# Reshaping a minibinder for a Lautropia mirabilis transcriptional regulator

The target is a transcriptional regulator from Lautropia mirabilis, or possibly one domain of it: MQVRLIKNDQDCAAALARIAELASGNLVPDSPEHDEYRLLSLVIKDYESRTVPQEQADPIDTILFYMDQMGLSRKDMVAYLGSLPRVSEVLSRRRRLTLAMMRRLNEGLGIPLDILVRPYELERGAGSAMRVAGQEGLALV

The starting design is an 80-residue minibinder with three helices: MSAFEDAEVIMKKLKKEAEKIAKKSYKEARSFLAGNVLPFAELLVQGGMPEEDREAIKVIINSLLELIEEVIEADKKAKQ

Co-folded model of the target and the binder:
Amino acid sequence: MQVRLIKNDQDCAAALARIAELASGNLVPDSPEHDEYRLLSLVIKDYESRTVPQEQADPIDTILFYMDQMGLSRKDMVAYLGSLPRVSEVLSRRRRLTLAMMRRLNEGLGIPLDILVRPYELERGAGSAMRVAGQEGLALV
Amino acid sequence: MSAFEDAEVIMKKLKKEAEKIAKKSYKEARSFLAGNVLPFAELLVQGGMPEEDREAIKVIINSLLELIEEVIEADKKAKQ
Repeated sequence: MQVRLIKNDQDCAAALARIAELASGNLVPDSPEHDEYRLLSLVIKDYESRTVPQEQADPIDTILFYMDQMGLSRKDMVAYLGSLPRVSEVLSRRRRLTLAMMRRLNEGLGIPLDILVRPYELERGAGSAMRVAGQEGLALV
Repeated sequence: MSAFEDAEVIMKKLKKEAEKIAKKSYKEARSFLAGNVLPFAELLVQGGMPEEDREAIKVIINSLLELIEEVIEADKKAKQ
């Protein structure tokens, strides 16, 4: 595991290339590779924060906001998200947005792509694998 | 359609936005592009994406890295 100082844009580009390599592999939790990925992510975020303010809106909150502002029902969202069960799963954070969903939401509703790609935690109980998601650190199951 | 076709559309839109930003600032265009790499990488790490989408995301990430290098080079040439 090798973590380099990021002193300029070229160093940052090299760090991002390493991020891509690590993320494309099968990153096993608690492995040295997973630790490297997380450390590089922190260092890159620190470097980038000097020029770009932190954005706060996540994709699901943003979609809900657009629905409210445009008067769209869950049935209306089928055009972007697939089916009524799929709409329910996505809006309740039980299922991730796919690339197709992101494209359709951008083209149909004008939601910026850089918002739609943002990570968000899936709800507890969405699938058994998510039972101990990041909310665990806040003391509740 | 296929996740690769969706990814192609997404990349075209991100590239167009970066080109618009670059007219004002290469540094800001680089930051915009770089700011999209980690979110896409995190989608691969967190799981829950269909396999076809995962492969298409890898293509998006590589395309972003190529554009970042191009913007860095354009910035260097503009300062000569």

The site is mostly helical and spans two regions of the target. One offers nonpolar residues such as L16, I19, A20 and A23, along with Y37 and the charged D9, R38 and E48. The other runs from R96 to Y120 and includes the nonpolar L99, L113 and V117. Binder helix 1 lies against the second region, while helices 2 and 3 reach both.

All structures and binding effects described here, however plausible, are computed predictions and have not been measured. Each candidate makes one change to the baseline, the best design at that point, and is compared with it. Changes are always in the binder.

## Helices 1 and 3

Is the L14→F candidate predicted to bind worse than the starting baseline?

No, it is predicted to bind better. L14, in helix 1, only grazes target L113, whereas phenylalanine rests against both L113 and D114. The larger ring plausibly fills space that leucine leaves open. The gain comes even though binder R30 loses its salt bridge to target E48 and binder L38 loses contact with target I44. An unfavorable approach between binder D75 and target D9, both negative, also disappears and may contribute. F14 is carried forward.

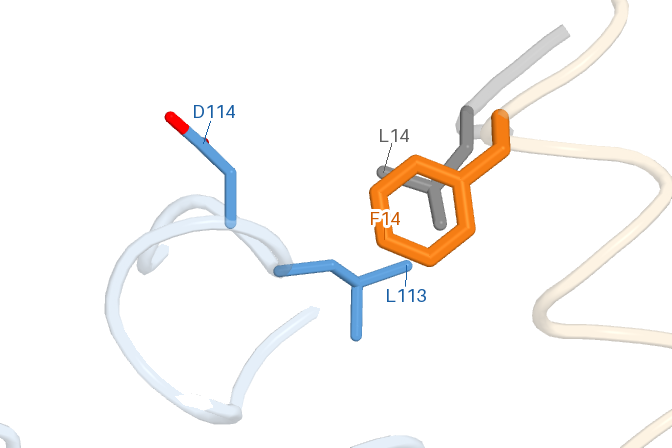
L14→F beside target L113 and D114, with the old side chain in gray, the new one in orange and target residues in blue. These views use one predicted model apiece and draw its polar contacts as dashes; the text follows the consensus of the predictions, so the two can differ.

Does the D75→E candidate outperform the baseline in modelled binding?

No, they are predicted to perform alike. Neither acid holds a lasting contact with the target from this position in helix 3, and the longer one carries the same charge. Binder D6 gains contact with target R103, to no evident benefit. D75 stays.

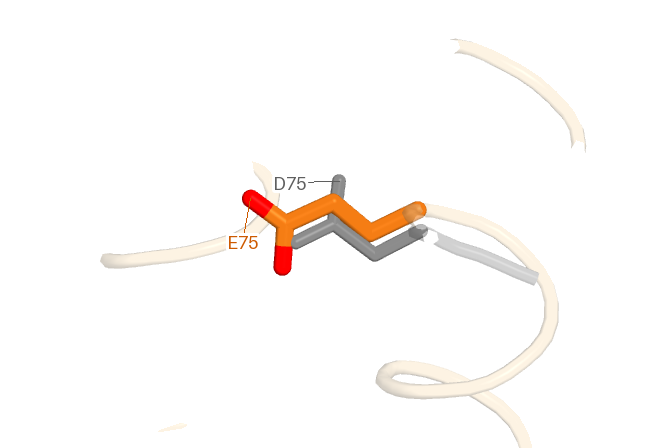
D75→E, with no target residue near enough to be drawn.

Could you say whether the binder is expected to attach better after L65→I?

It is expected to attach about as before. L65 in helix 3 lies against target L16 and A17, and isoleucine keeps only L16. The contact with A17 therefore seems dispensable when a similar nonpolar side chain remains. The baseline keeps L65.

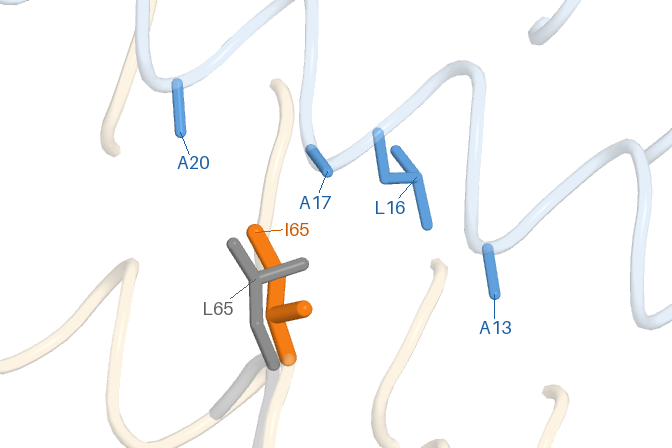
L65→I near target A13, L16, A17 and A20.

## Helix 2 and the loop that follows it

Would the G48→D candidate be expected to bind the target less well than the baseline?

No, comparable binding is expected. The loop glycine hardly reaches target R96, while aspartate leans on it and forms a salt bridge. However, binder G47 loses its backbone hydrogen bond to the same arginine, so the gain and loss may cancel. G48 stays.

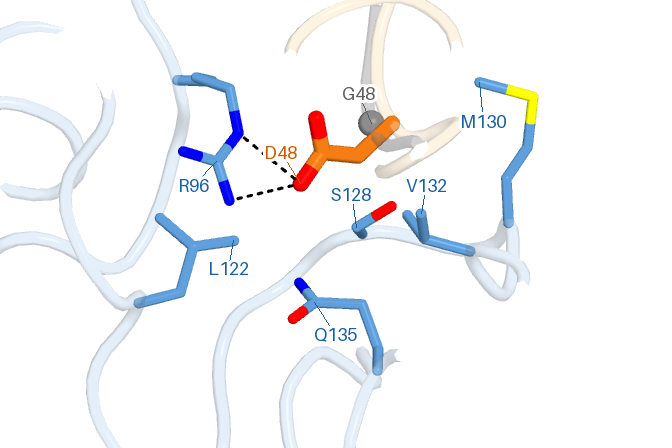
G48→D with target R96, L122, S128, M130, V132 and Q135.

Is F40→H predicted to make the binder stickier toward the target?

No, it is predicted to be less sticky. Both rings sit against target V117 from helix 2, so the contacts alone do not explain the drop. Histidine is smaller and more polar, and probably suits the nonpolar valine less well. F40 is retained.

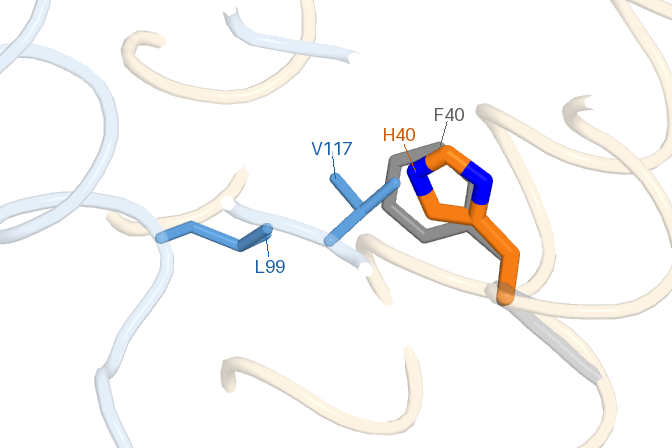
F40→H beside target L99 and V117.

Put plainly, does P39→S help or harm predicted binding?

It helps. Serine touches target V117 just as proline does, and the differences appear elsewhere. Binder F14 now reaches V117, while binder R30 and S31 regain a salt bridge and a hydrogen bond, respectively, to target E48. Binder L38 gives up contact with target I19 and S41. Proline lacks the backbone NH that a regular helix needs, so replacing it may let helix 2 settle more favorably. S39 joins F14 in the baseline.

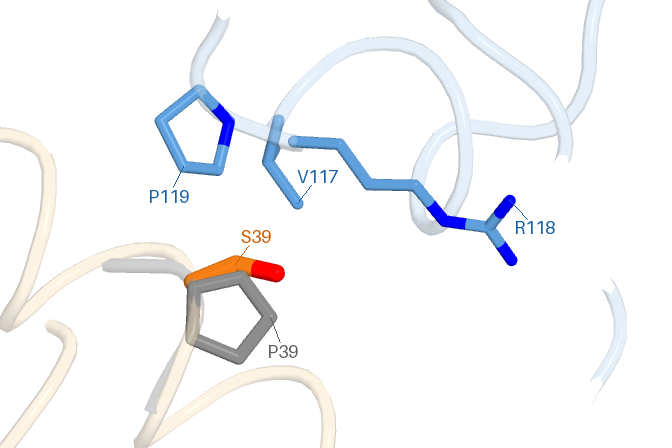
P39→S next to target V117, R118 and P119.

## Around target D9 and L113

Is the I72→P candidate computed to be worse at binding than the baseline?

Yes, it is worse in the prediction. I72 rests on target D9, but proline keeps no consistent hold on the target. The salt bridge from binder R30 to target E48 also goes, and relief of the like-charge approach between binder D75 and target D9 does not compensate. Proline may distort helix 3 as well as remove a contact. I72 stays.

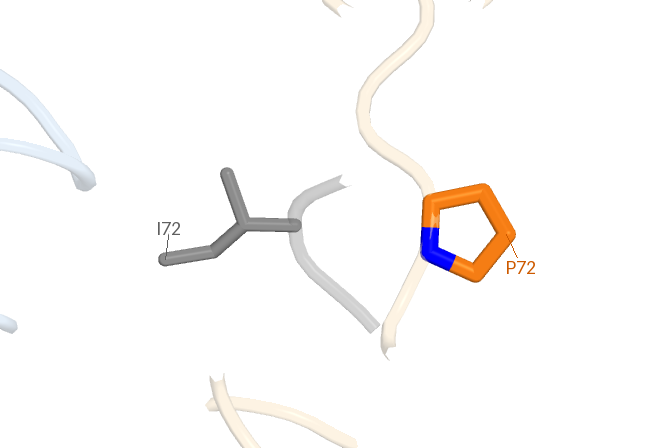
I72→P, with the old binder laid onto the new pose and no target residue close enough to draw.

Does the F14→L candidate, which restores the original leucine, outperform the baseline?

No, their predicted binding is alike. Phenylalanine lies against target L113, D114 and V117, while leucine only brushes L113 and D114. Those thinner contacts do not explain the tie, given the earlier gain from phenylalanine. The ring may matter less once binder S39 is present. The baseline keeps F14.

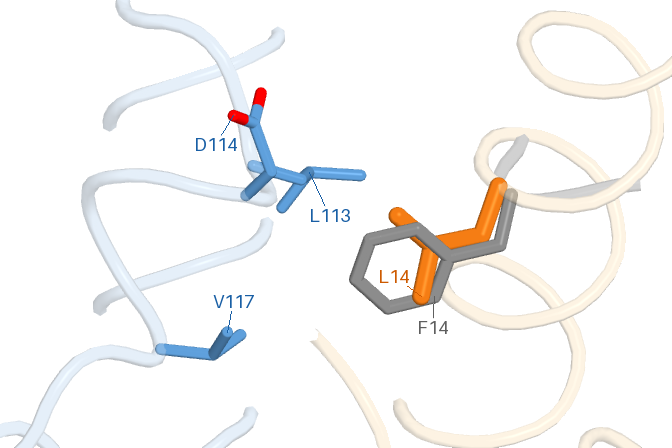
F14→L beside target L113, D114 and V117.

Could you say whether I10→L is expected to make the binder attach better?

The modelled attachment is about as before. This helix 1 position keeps target L113 and trades L99 for R103. Binder K13 gains a salt bridge to target E107, while binder F14 loses target D114 and V117. The result looks like an even exchange, and I10 stays.

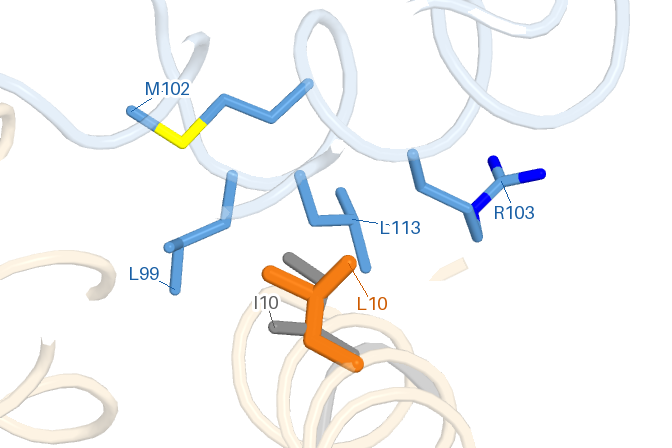
I10→L among target L99, M102, R103 and L113.

Would the R30→Y candidate be expected to bind less well than the baseline?

Yes, weaker binding is predicted. From helix 2, arginine forms salt bridges with target D9 and E48. Tyrosine instead touches target D9 and C12 and hydrogen-bonds to the backbone of D9 and A13. Elsewhere, binder K58 gains a hydrogen bond to the backbone of target S24, but binder A34 loses target L16 and E48, and binder L38 loses target K45. Neutral hydrogen bonds seem a poor substitute for a positive charge between these acids. R30 is retained.

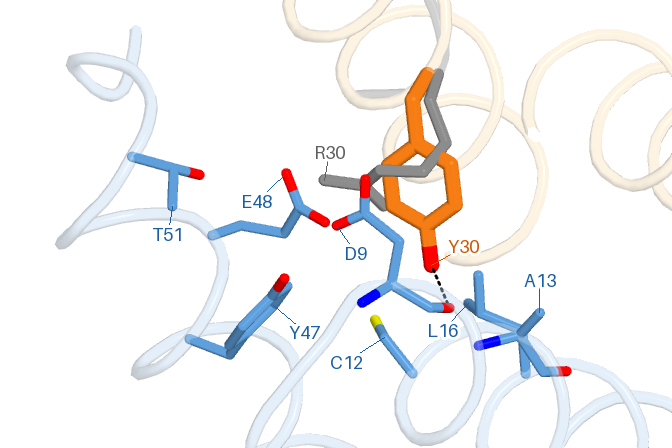
R30→Y with target D9, C12, A13, L16, Y47, E48 and T51.

## Beside target R96

Is G47→T expected to make the binder stickier?

No, predicted binding is essentially unchanged. This loop residue hydrogen-bonds to target R96 through its backbone, which threonine can do as well as glycine. The new side chain adds no contact, and G47 stays.

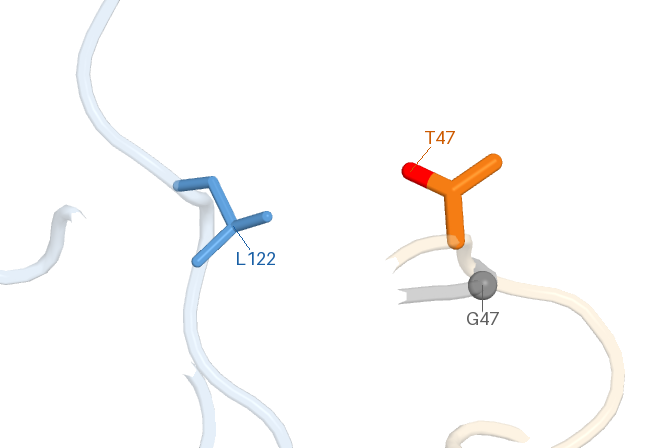
G47→T near target L122.

In plain terms, is Q46→I predicted to help or harm binding?

Neither, really. At the end of helix 2, glutamine lies along target R96 and hydrogen-bonds to it. Isoleucine keeps the contact without the bond, suggesting that the bond adds little, perhaps because water competes for it. Q46 stays.

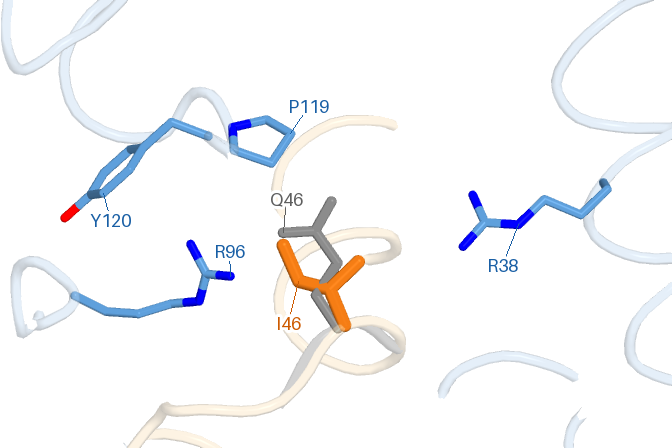
Q46→I with target R38, R96, P119 and Y120.

## The edges of the interface

Is the M1→S candidate expected to bind worse than the baseline?

No, they are expected to be comparable. The binder's first residue rests on target R103 as methionine and scarcely reaches it as serine. Chain ends are often mobile, which may make this contact cheap to lose. M1 stays.

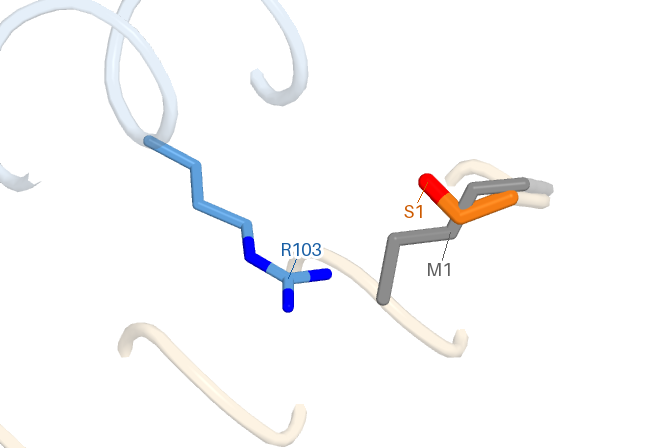
M1→S beside target R103.

Does the E28→L candidate outperform the baseline in computed binding?

No, the two are predicted to perform alike. Glutamate in helix 2 only skims target V52, and leucine does no more than skim T51 and V52, so it probably buries little surface. Binder A34 loses target L16 and binder L38 loses target K45, without an evident cost. E28 stays.

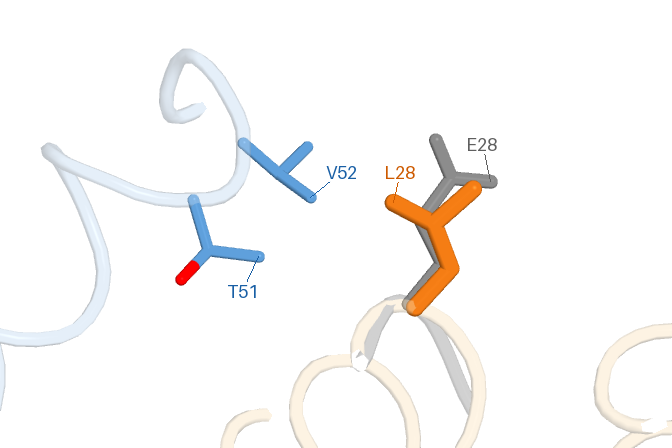
E28→L near target T51 and V52.

Could you tell me whether the modelled binder attaches better after K13→T?

It is predicted to attach much as before. Lysine in helix 1 hydrogen-bonds to target N106 and lies against E107 and L113. The shorter threonine retains only L113, which suggests that these polar contacts contribute little. K13 stays.

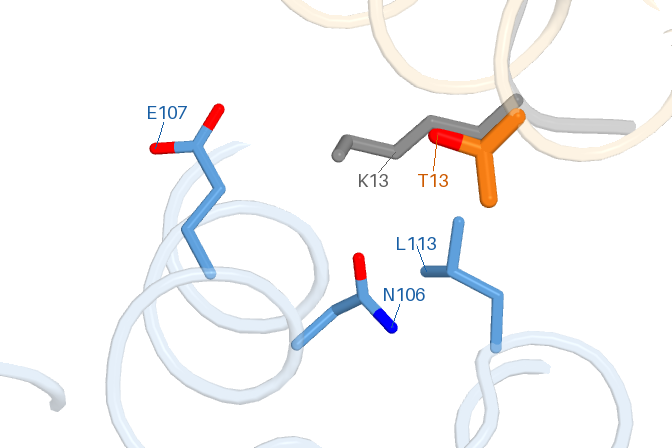
K13→T with target N106, E107 and L113.

## The target's N-terminal helices and R103

Would the L38→N candidate be expected to bind the target less well?

Yes, it is predicted to bind more weakly. From the middle of helix 2, leucine nestles against target L16, I44 and K45. Asparagine makes only glancing contact with target L16, I19 and I44, and binder A34 loses target E48. A polar amide probably fills this largely nonpolar patch poorly and is costly to take out of water. L38 is retained.

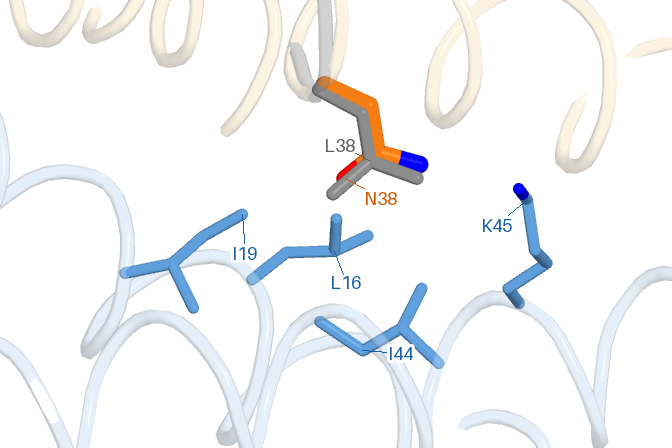
L38→N among target L16, I19, I44 and K45.

Is K76→R predicted to make the binder any stickier?

No, computed binding stays about the same. Lysine, near the end of helix 3, just brushes target Q10, and arginine finds no lasting partner. Swapping positive side chains at this fringe seems immaterial, and K76 stays.

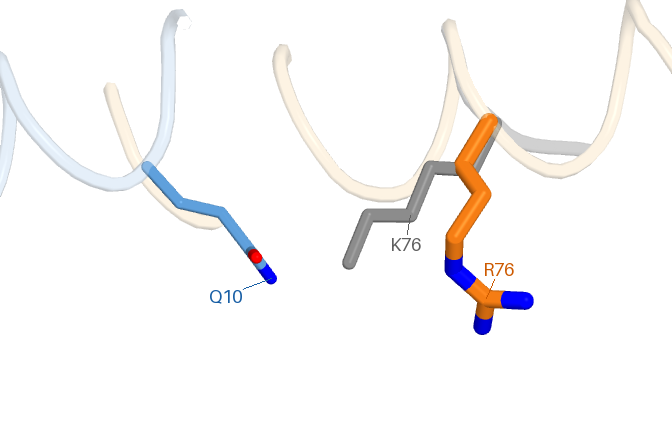
K76→R near target Q10.

Plainly, does M1→F help or harm modelled binding?

Neither, really. Phenylalanine rests on target R103 as methionine does. With serine also tolerated, the binder's first position appears indifferent to side-chain size. M1 stays.

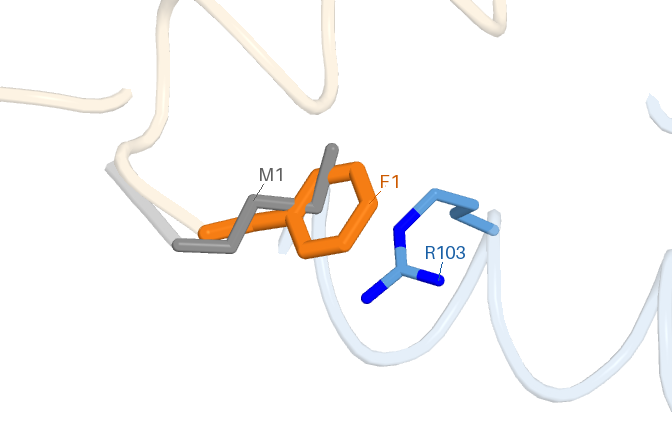
M1→F beside target R103.

Is the A41→I candidate predicted to bind worse than the baseline?

Yes, worse. Alanine in helix 2 lightly touches target I19, A23 and Y37, while isoleucine presses on I19, A20 and Y37. Binder K58 gains a hydrogen bond to the backbone of target S24. However, binder E42 loses its backbone hydrogen bond to target Y37, binder K27 its salt bridge to target D9, and binder A34 its contact with target L16. The added bulk may wedge the helix out of position. A41 is retained.

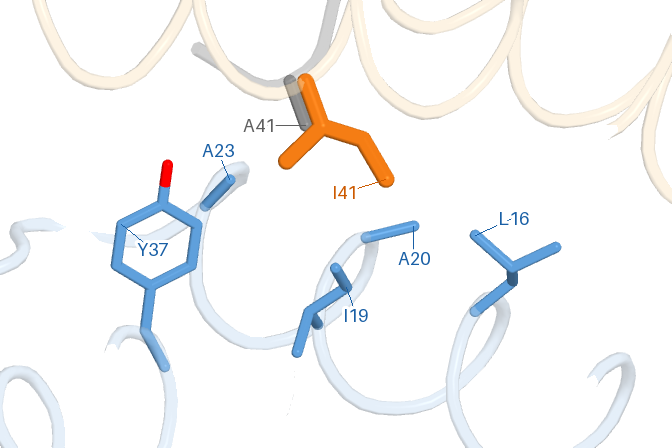
A41→I among target L16, I19, A20, A23 and Y37.

## The interface as a whole

The best design carries L14→F and P39→S: MSAFEDAEVIMKKFKKEAEKIAKKSYKEARSFLAGNVLSFAELLVQGGMPEEDREAIKVIINSLLELIEEVIEADKKAKQ

It is predicted to bind far better than the starting design, and its interface is modelled with confidence.

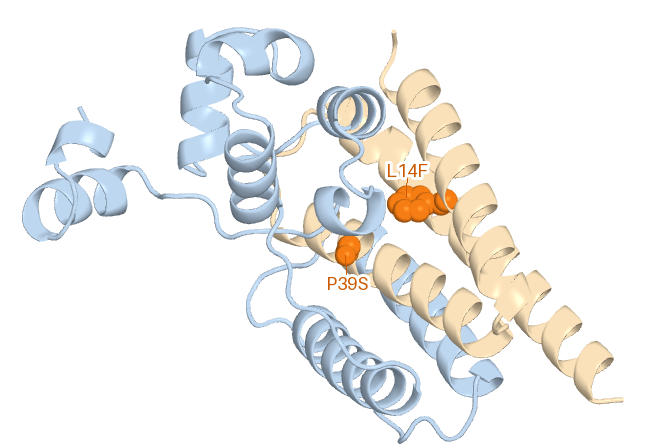
The final complex, with the target in pale blue, the binder in pale orange and the side chains that differ from the start as orange spheres.

What does this target want from a binder?

The predictions favor a well-seated helix 2. That means nonpolar side chains at binder position 38, against target L16 and I44, and at position 40, against target V117. They also favor a small residue at binder position 41, serine over proline at 39, and a positive arginine at 30 between target D9 and E48. In helix 1, phenylalanine at 14 covers target L113, D114 and V117, although leucine does about as well once S39 is present.

The changes tried at binder positions 1, 10, 13, 28, 46, 47, 48, 65, 75 and 76 make little predicted difference, even when they add a salt bridge or remove a hydrogen bond. The predictions argue against polar replacements at 38 and 40, extra bulk at 41, giving up the charge at 30, and proline at 72 in helix 3.